How does a binder grip a surface where oily side chains lie among long, charged ones? On this target, a redoxin domain-containing protein from Spirosoma, the site mixes hydrophobic L31, L63, L67, L78 and I84 with arginines such as R27, R68 and R87, and includes a loop through T80, T81 and G82 that offers backbone polar groups. The binder is a nanobody of 117 residues. All structures and outcomes here are computed predictions, with no experimental check.

Target: MNTECPISQQYVRMLSVLSRQYALSVRFVALFPSKTDTPRLIQAFGKDYGLTFPGRPDAGAKLARQLRARVTPEVVVLDTTGRIRYRGAIDDWYLALGKHRSDVTEPYLPNALNALIAGNEVTVRETEAVGCLIE

Starting binder: QVQLQESGGGLVQPGGSLRLSCAASGFDHFIPIMRWYRQAPGEEREFVAFILTIDGYTNYADSVKGRFTISRDNGKNTLYLQMNSLKPEDTAVYFCVAYDLLDRESWGQGTQVTVSS

A model of the two together, with the target as the first chain:
């Protein structure tokens, strides 16, 4: 996530809802790879937008690069053995910067989480996220 | 390319302890996800434990919970596995595993642990 990214800002509420919905099964952590996102700014962003799970700076975007994240917001889902089972967009709401659908038609992240909790394979394992470029 | 080298294996009696180490080299970044796997002769590789670099969150296979502890050195890309109360069924080759920059799992060569009276 990036505190100054409009797309990150728009997804905070939905991610917070998902964090609560899956609280017994899934652990959410937000990484802030922008060098301008200090711990103080991340805390203020969490208050302003209602982030309900931990946010941490990712100095130099080191973790984001190792996870091959390219934009904010982008998600990476690990199973209990630490394997990446899904990466990409939260859903298909955004088509491009400044352009989004009226309704979500493919809820990629919820579908991946439900499959993993049920002990099933994740059918859509990778998607291309739309967001602000990680520098 | 990430290079992983395990060490600390050996022969130990049941109830004994060993500490395995895994040194990561070939880059100057920390690795976001590090894991231990093991493989007994004639069996598939079995998950043992993982640790997240960002916050130190850990998870363990049920067969080793309470006996094994995964940890890392904050200043170095060195992964540890402290193994206590070792049993003959813990006999295996232990592998350190990390993701590399090409989104591939990098595996070490393994270190043998033998638990025998």
């Amino acid at each position: 996530m990036n505190t100054e990214c409009p797309i990150s800002q728009q997804y905070v509420r939905m991610l917070s809802v998902l964090s609560r919905q899956y609280a017994l099964s899934v652990r959410f952590v937000a990484l802030f790879p922008s060098k301008t996102d200090t711990p103080r700014l991340i805390q203020a962003f969490g208050k302003d937008y209602g982030l309900t799970f931990p946010g941490r700076p990712d100095a130099g975007a080191k973790l984001a690069r190792q996870l091959r994240a390219r934009v904010t917001p982008e998600v990476v889902v690990l199973d209990t053995t630490g394997r990446i089972r899904y990466r990409g967009a939260i859903d298909d709401w955004y088509l491009a910067l400044g352009k989004h659908r009226s309704d979500v038609t493919e809820p990629y992240l919820p579908n991946a989480l439900n499959a993993l909790i049920a002990g099933n394979e994740v059918t859509v394992r990778e998607t291309e996220a739309v967001g602000c470029l990680i520098e | 390319q990430v290079q992983l080298q395990e060490s600390g294996g050996g022969l130990v009696q049941p109830g004994g302890s060993l500490r395995l180490s895994c040194a990561a080299s070939g880059f100057d970044h920390f690795i976001p996800i590090m894991r231990w796997y093991r493989q007994a002769p004639g069996e598939e590789r079995e998950f043992v434990a993982f640790i997240l670099t960002i916050d130190g969150y850990t998870n363990y296979a049920d067969s080793v919970k309470g006996r094994f502890t995964i940890s890392r050195d904050n200043g170095k890309n060195t992964l540890y596995l402290q193994m206590n109360s070792l049993k003959p069924e813990d006999t295996a080759v232990y592998f350190c595993v990390a993701y590399d920059l090409l989104d591939r799992e990098s595996w070490g060569q393994g270190t043998q642990v033998t638990v025998s009276s």

Numbering runs sequentially along each chain and follows no antibody scheme. Every change is made in the binder, on the best design so far.

Q: What happens with I33L, in CDR1?

A: It scores below the starting design and is dropped. I33 rests against the target's L78 and G82, whereas the leucine variant cannot be placed with confidence. The two side chains are equally large and similarly oily, so the position of the branch may matter here.

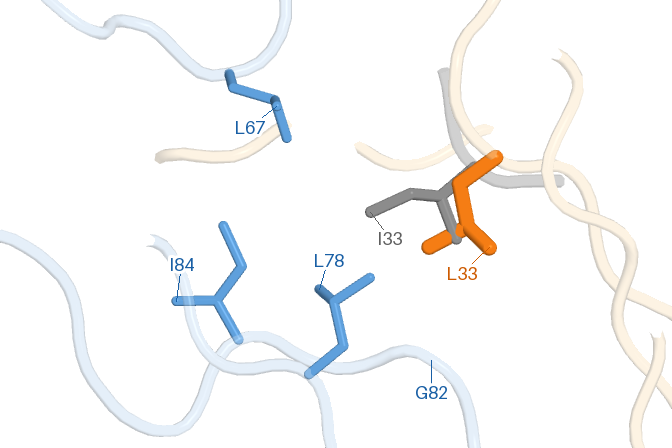
I33L near target L67, L78, G82 and I84, with the old side chain gray, the new one orange and target residues blue. Throughout, dashed lines are the polar contacts of just the one model drawn; the text counts only contacts that most of the models share.

Q: How does R35N+D103Q fare?

A: The pair scores below the start and is set aside. R35 in CDR1 lies against target G82, and D103 in CDR3 forms a salt bridge with target R87. The variant's binding mode is uncertain. Both charges are removed together, so either change could be responsible.

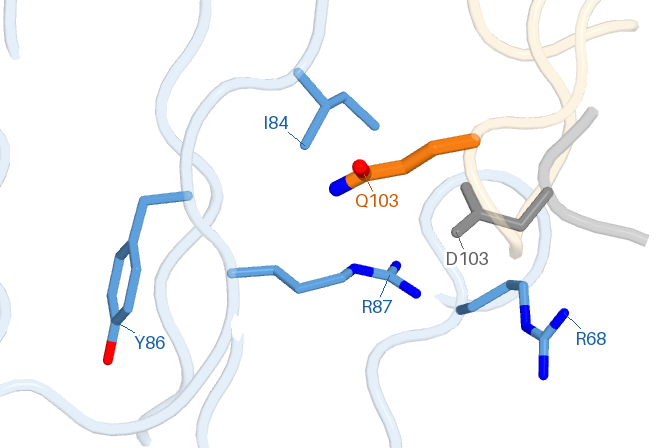
D103Q with target R68, I84, Y86 and R87, the designs superimposed.

Q: What does Y57D do in CDR2?

A: This step also scores below the start. Y57 leans on target R27, and with aspartate the model finds no reliable arrangement. An acid beside an arginine sounds attractive, but the broad ring probably supplies a contact that a short carboxylate cannot replace.

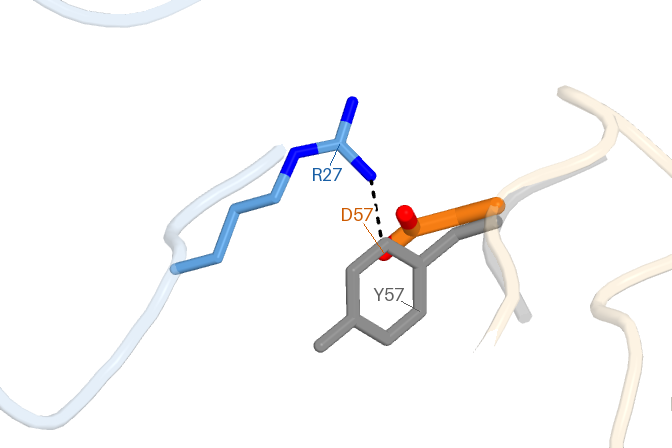
Y57D beside target R27.

Q: What comes of I33Y+F50H?

A: The variant scores below the start, which stays in place. I33 meets target L78 and G82, while F50 in CDR2 covers target T80, T81 and G82. How the variant docks is unclear. Added bulk at 33 or added polarity at 50 could disturb this patch.

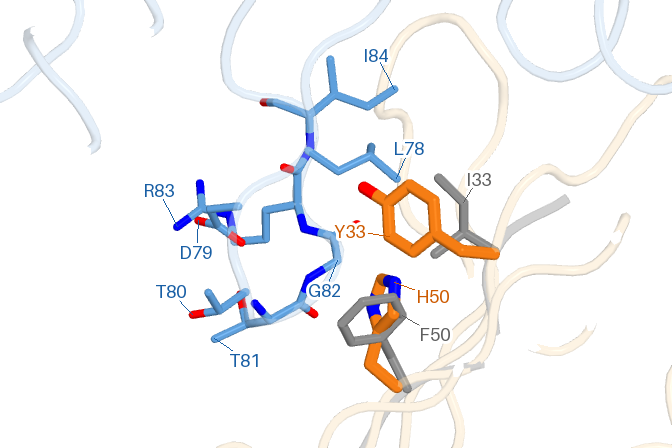
I33Y+F50H with target residues L78 through I84, the designs superimposed.

Q: How about D55Y, in CDR2?

A: It scores below the start and is discarded. D55 makes a salt bridge with target R27, and the tyrosine version has no dependable placement. The likely cost is the lost charge pairing, though the larger ring may also fit poorly.

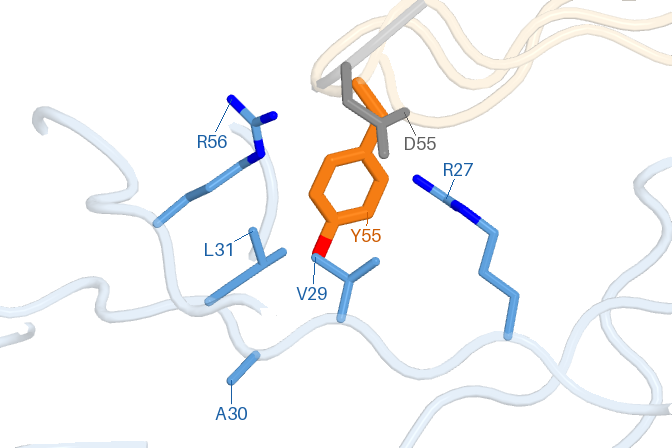
D55Y with target R27, V29, L31 and R56, the designs superimposed.

Q: What happens with L101Y, in CDR3?

A: It scores above the start and becomes the best design so far. L101 sits against target Q66, while Y101 only grazes Q66 and R68. Elsewhere, binder E105 gains a salt bridge with target R83. The tyrosine's own contacts do not explain the gain, which may come from a shift in how CDR3 sits.

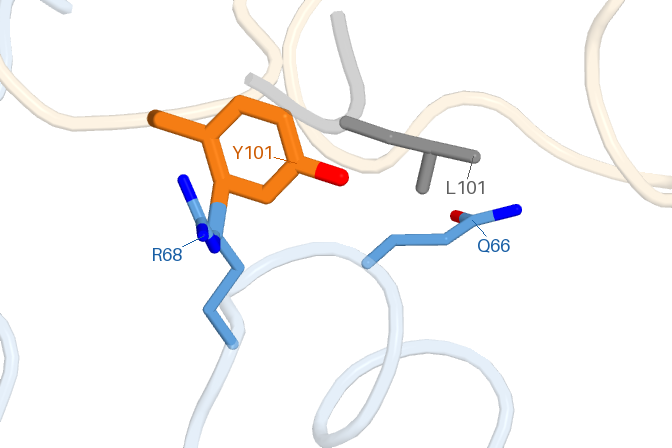
L101Y near target Q66 and R68, the designs superimposed.

Q: What does I31V do in CDR1?

A: It scores about level with the best design so far and is not adopted. Both isoleucine and valine just brush target Q66, so removing a methyl group here probably takes little from the interface.

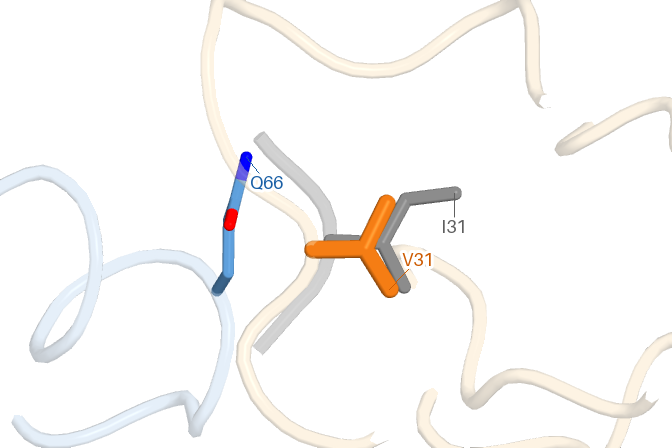
I31V beside target Q66.

Q: How does F30Y+L52P fare?

A: This pair scores far below the best design so far and is dropped. F30 in CDR1 rests on target K62 and hydrogen-bonds to Q66 through its backbone, and L52 in CDR2 contacts target L78. The model cannot settle on a complex for the variant. Proline could distort CDR2 and give up a hydrophobic contact, but the new hydroxyl at 30 cannot be ruled out.

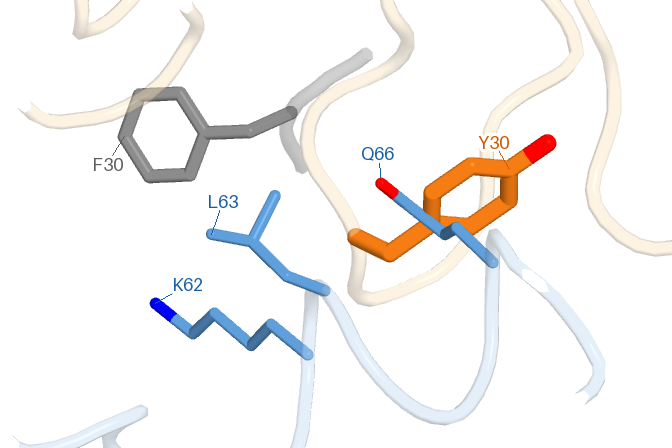
F30Y with target K62, L63 and Q66, the designs superimposed.

Q: What comes of Y99Q+Y101F, both in CDR3?

A: The result scores below the best design so far and is not kept. Y99 lies against target R83 and I84 and hydrogen-bonds to the I84 backbone, while Y101 skims Q66 and R68. The variant's position is uncertain, so this step cannot separate losing the ring at 99 from losing the hydroxyl at 101.

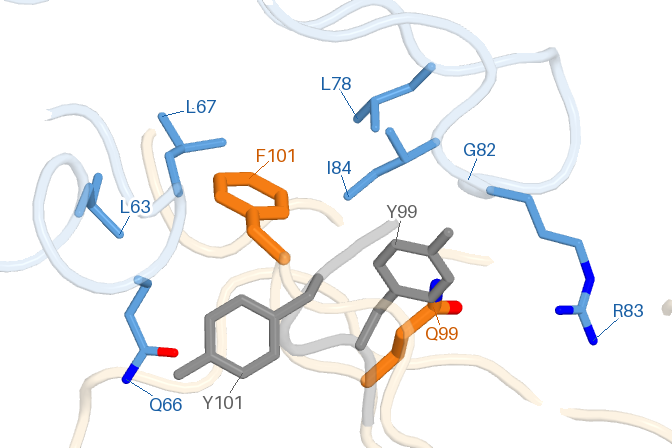
Y99Q+Y101F with target residues including Q66, L67, R83 and I84.

Q: How about F50W, in CDR2?

A: It scores far below the best design so far and is discarded. F50 fits against target T80, T81 and G82, but tryptophan yields no trustworthy docking. Both are aromatic, which suggests that the larger, differently shaped indole does not suit this loop.

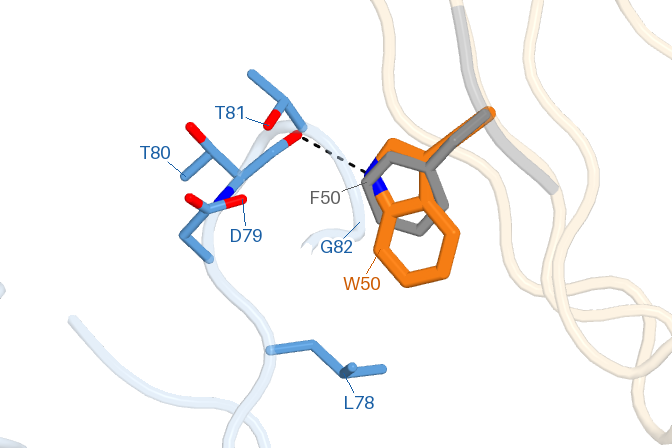
F50W against target residues L78 through G82.

Q: What happens with F30I+R35K, both in CDR1?

A: The pair scores far above the best design so far and takes its place. F30 has its K62 contact and backbone hydrogen bond to Q66, whereas I30 nestles against target K62 and L63. K35 keeps the arginine's contact with target G82 and adds hydrogen bonds to the backbone of T81 and G82, a natural role for an ammonium group near carbonyl oxygens.

Binder T53 also reaches target L63. Meanwhile binder I33 leaves G82, and Y99 gives up R83 and its hydrogen bond to I84. The interface appears to resettle, and neither change can take the credit alone.

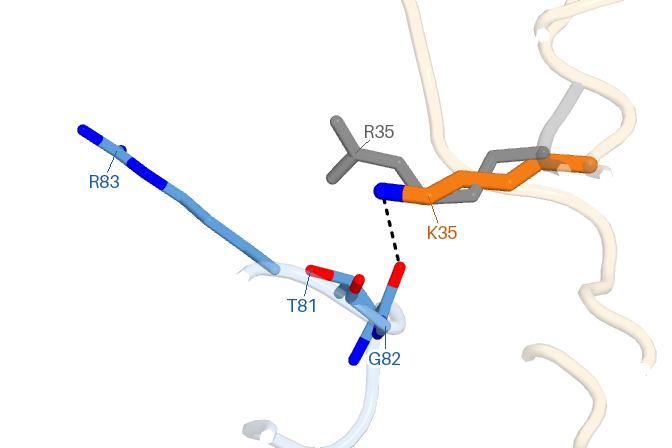
R35K beside target T81, G82 and R83.

Q: What does H29D do in CDR1?

A: It scores about the same as the best design so far, so H29 stays. The histidine lies against target Q66. Aspartate keeps that contact and hydrogen-bonds to it, but binder I30 loses touch with target K62. The gain and loss may cancel.

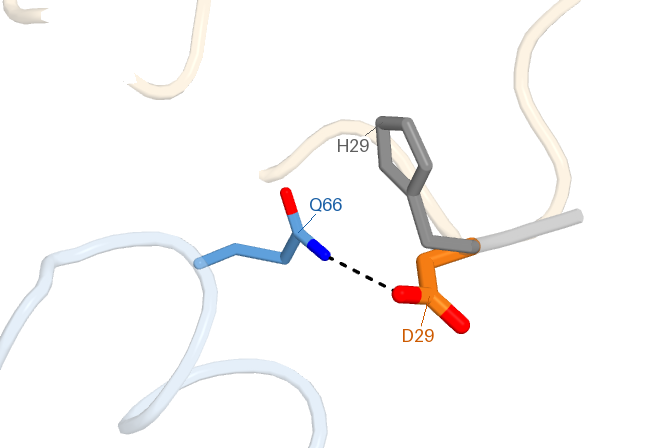
H29D beside target Q66.

Q: How does L102R fare in CDR3?

A: It scores above the best design so far and is carried forward. L102 presses against target R68, while R102 makes only glancing contact with it. These contacts do not account for the improvement, since a like charge replaces a hydrophobic partner.

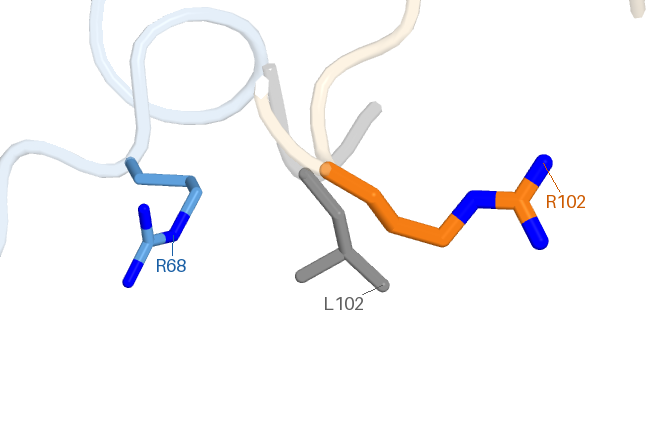
L102R near target R68.

Q: What comes of Y99Q by itself?

A: It scores far below the best design so far and is dropped. Y99 rests on target I84, whereas Q99 hydrogen-bonds to the backbone of target G82. Binder Y101 gains contacts with L67 and I84, and I30 a backbone hydrogen bond to Q66. However, binder H29 loses its hydrogen bond to Q66, and P32 lifts away from Q66 and L67. The ring at 99 seems to support an arrangement that the new contacts cannot match, in keeping with the result for Y99Q+Y101F.

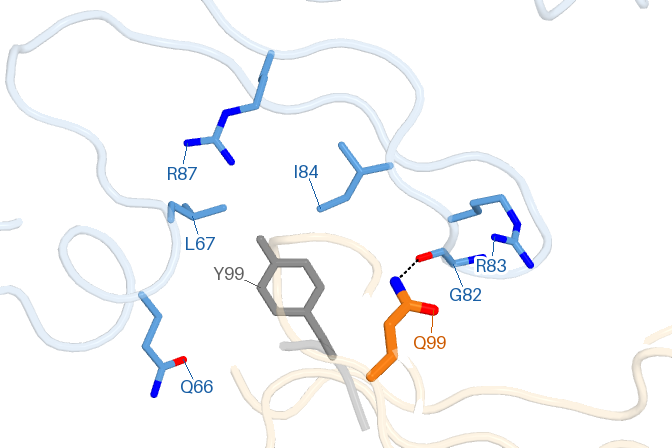
Y99Q with target residues including Q66, G82 and I84.

Q: How about D103N, in CDR3?

A: It scores below the best design so far and is set aside. D103 bridges to both R68 and R87 of the target, while asparagine hardly reaches R87. The two side chains have nearly the same shape, which points to the negative charge as the useful feature. The earlier variant containing D103Q lacks that charge too.

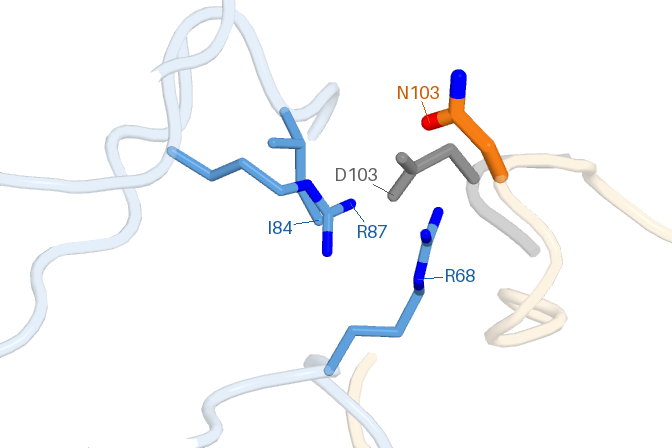
D103N with target R68, I84 and R87.

The best design overall carries F30I+R35K+L101Y+L102R. It scores far above the start, and its interface is predicted with moderate confidence.

Final binder: QVQLQESGGGLVQPGGSLRLSCAASGFDHIIPIMKWYRQAPGEEREFVAFILTIDGYTNYADSVKGRFTISRDNGKNTLYLQMNSLKPEDTAVYFCVAYDYRDRESWGQGTQVTVSS

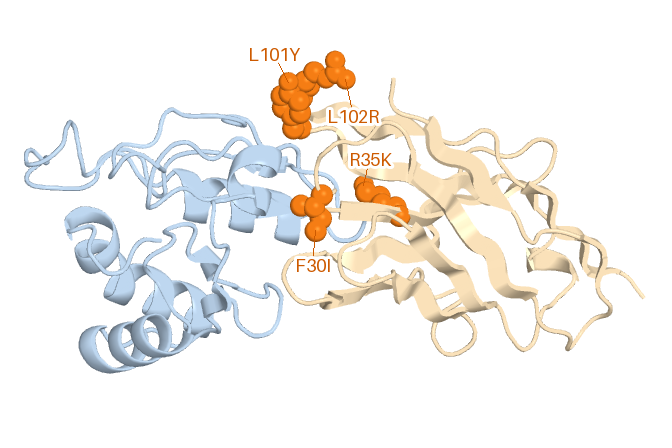
The final complex, with the target pale blue, the binder pale orange and side chains that differ from the start as orange spheres.

For this target, the predictions favor closely fitted hydrophobic side chains backed by well-placed charges. Binder I33 and L52 meet target L78, F50 covers the T80 to G82 loop, and Y99 lies on I84. Binder P32 on L67, I54 on L31 and L63, and N59 at the T80 backbone also contribute contacts, though none is varied here.

The target's arginines call for an acid at binder 55 facing R27, another at 103 facing R68 and R87, and a ring at 57 against R27. Lysine at 35, reaching the loop backbone, is favored together with isoleucine at 30. Tyrosine at 101 and arginine at 102 help for less clear reasons, while 29 and 31 tolerate the changes tried.

The predictions argue against neutralizing either acid, trading the rings at 57 or 99 for smaller polar groups, and assuming that similar residues are interchangeable, as leucine at 33 and tryptophan at 50 illustrate.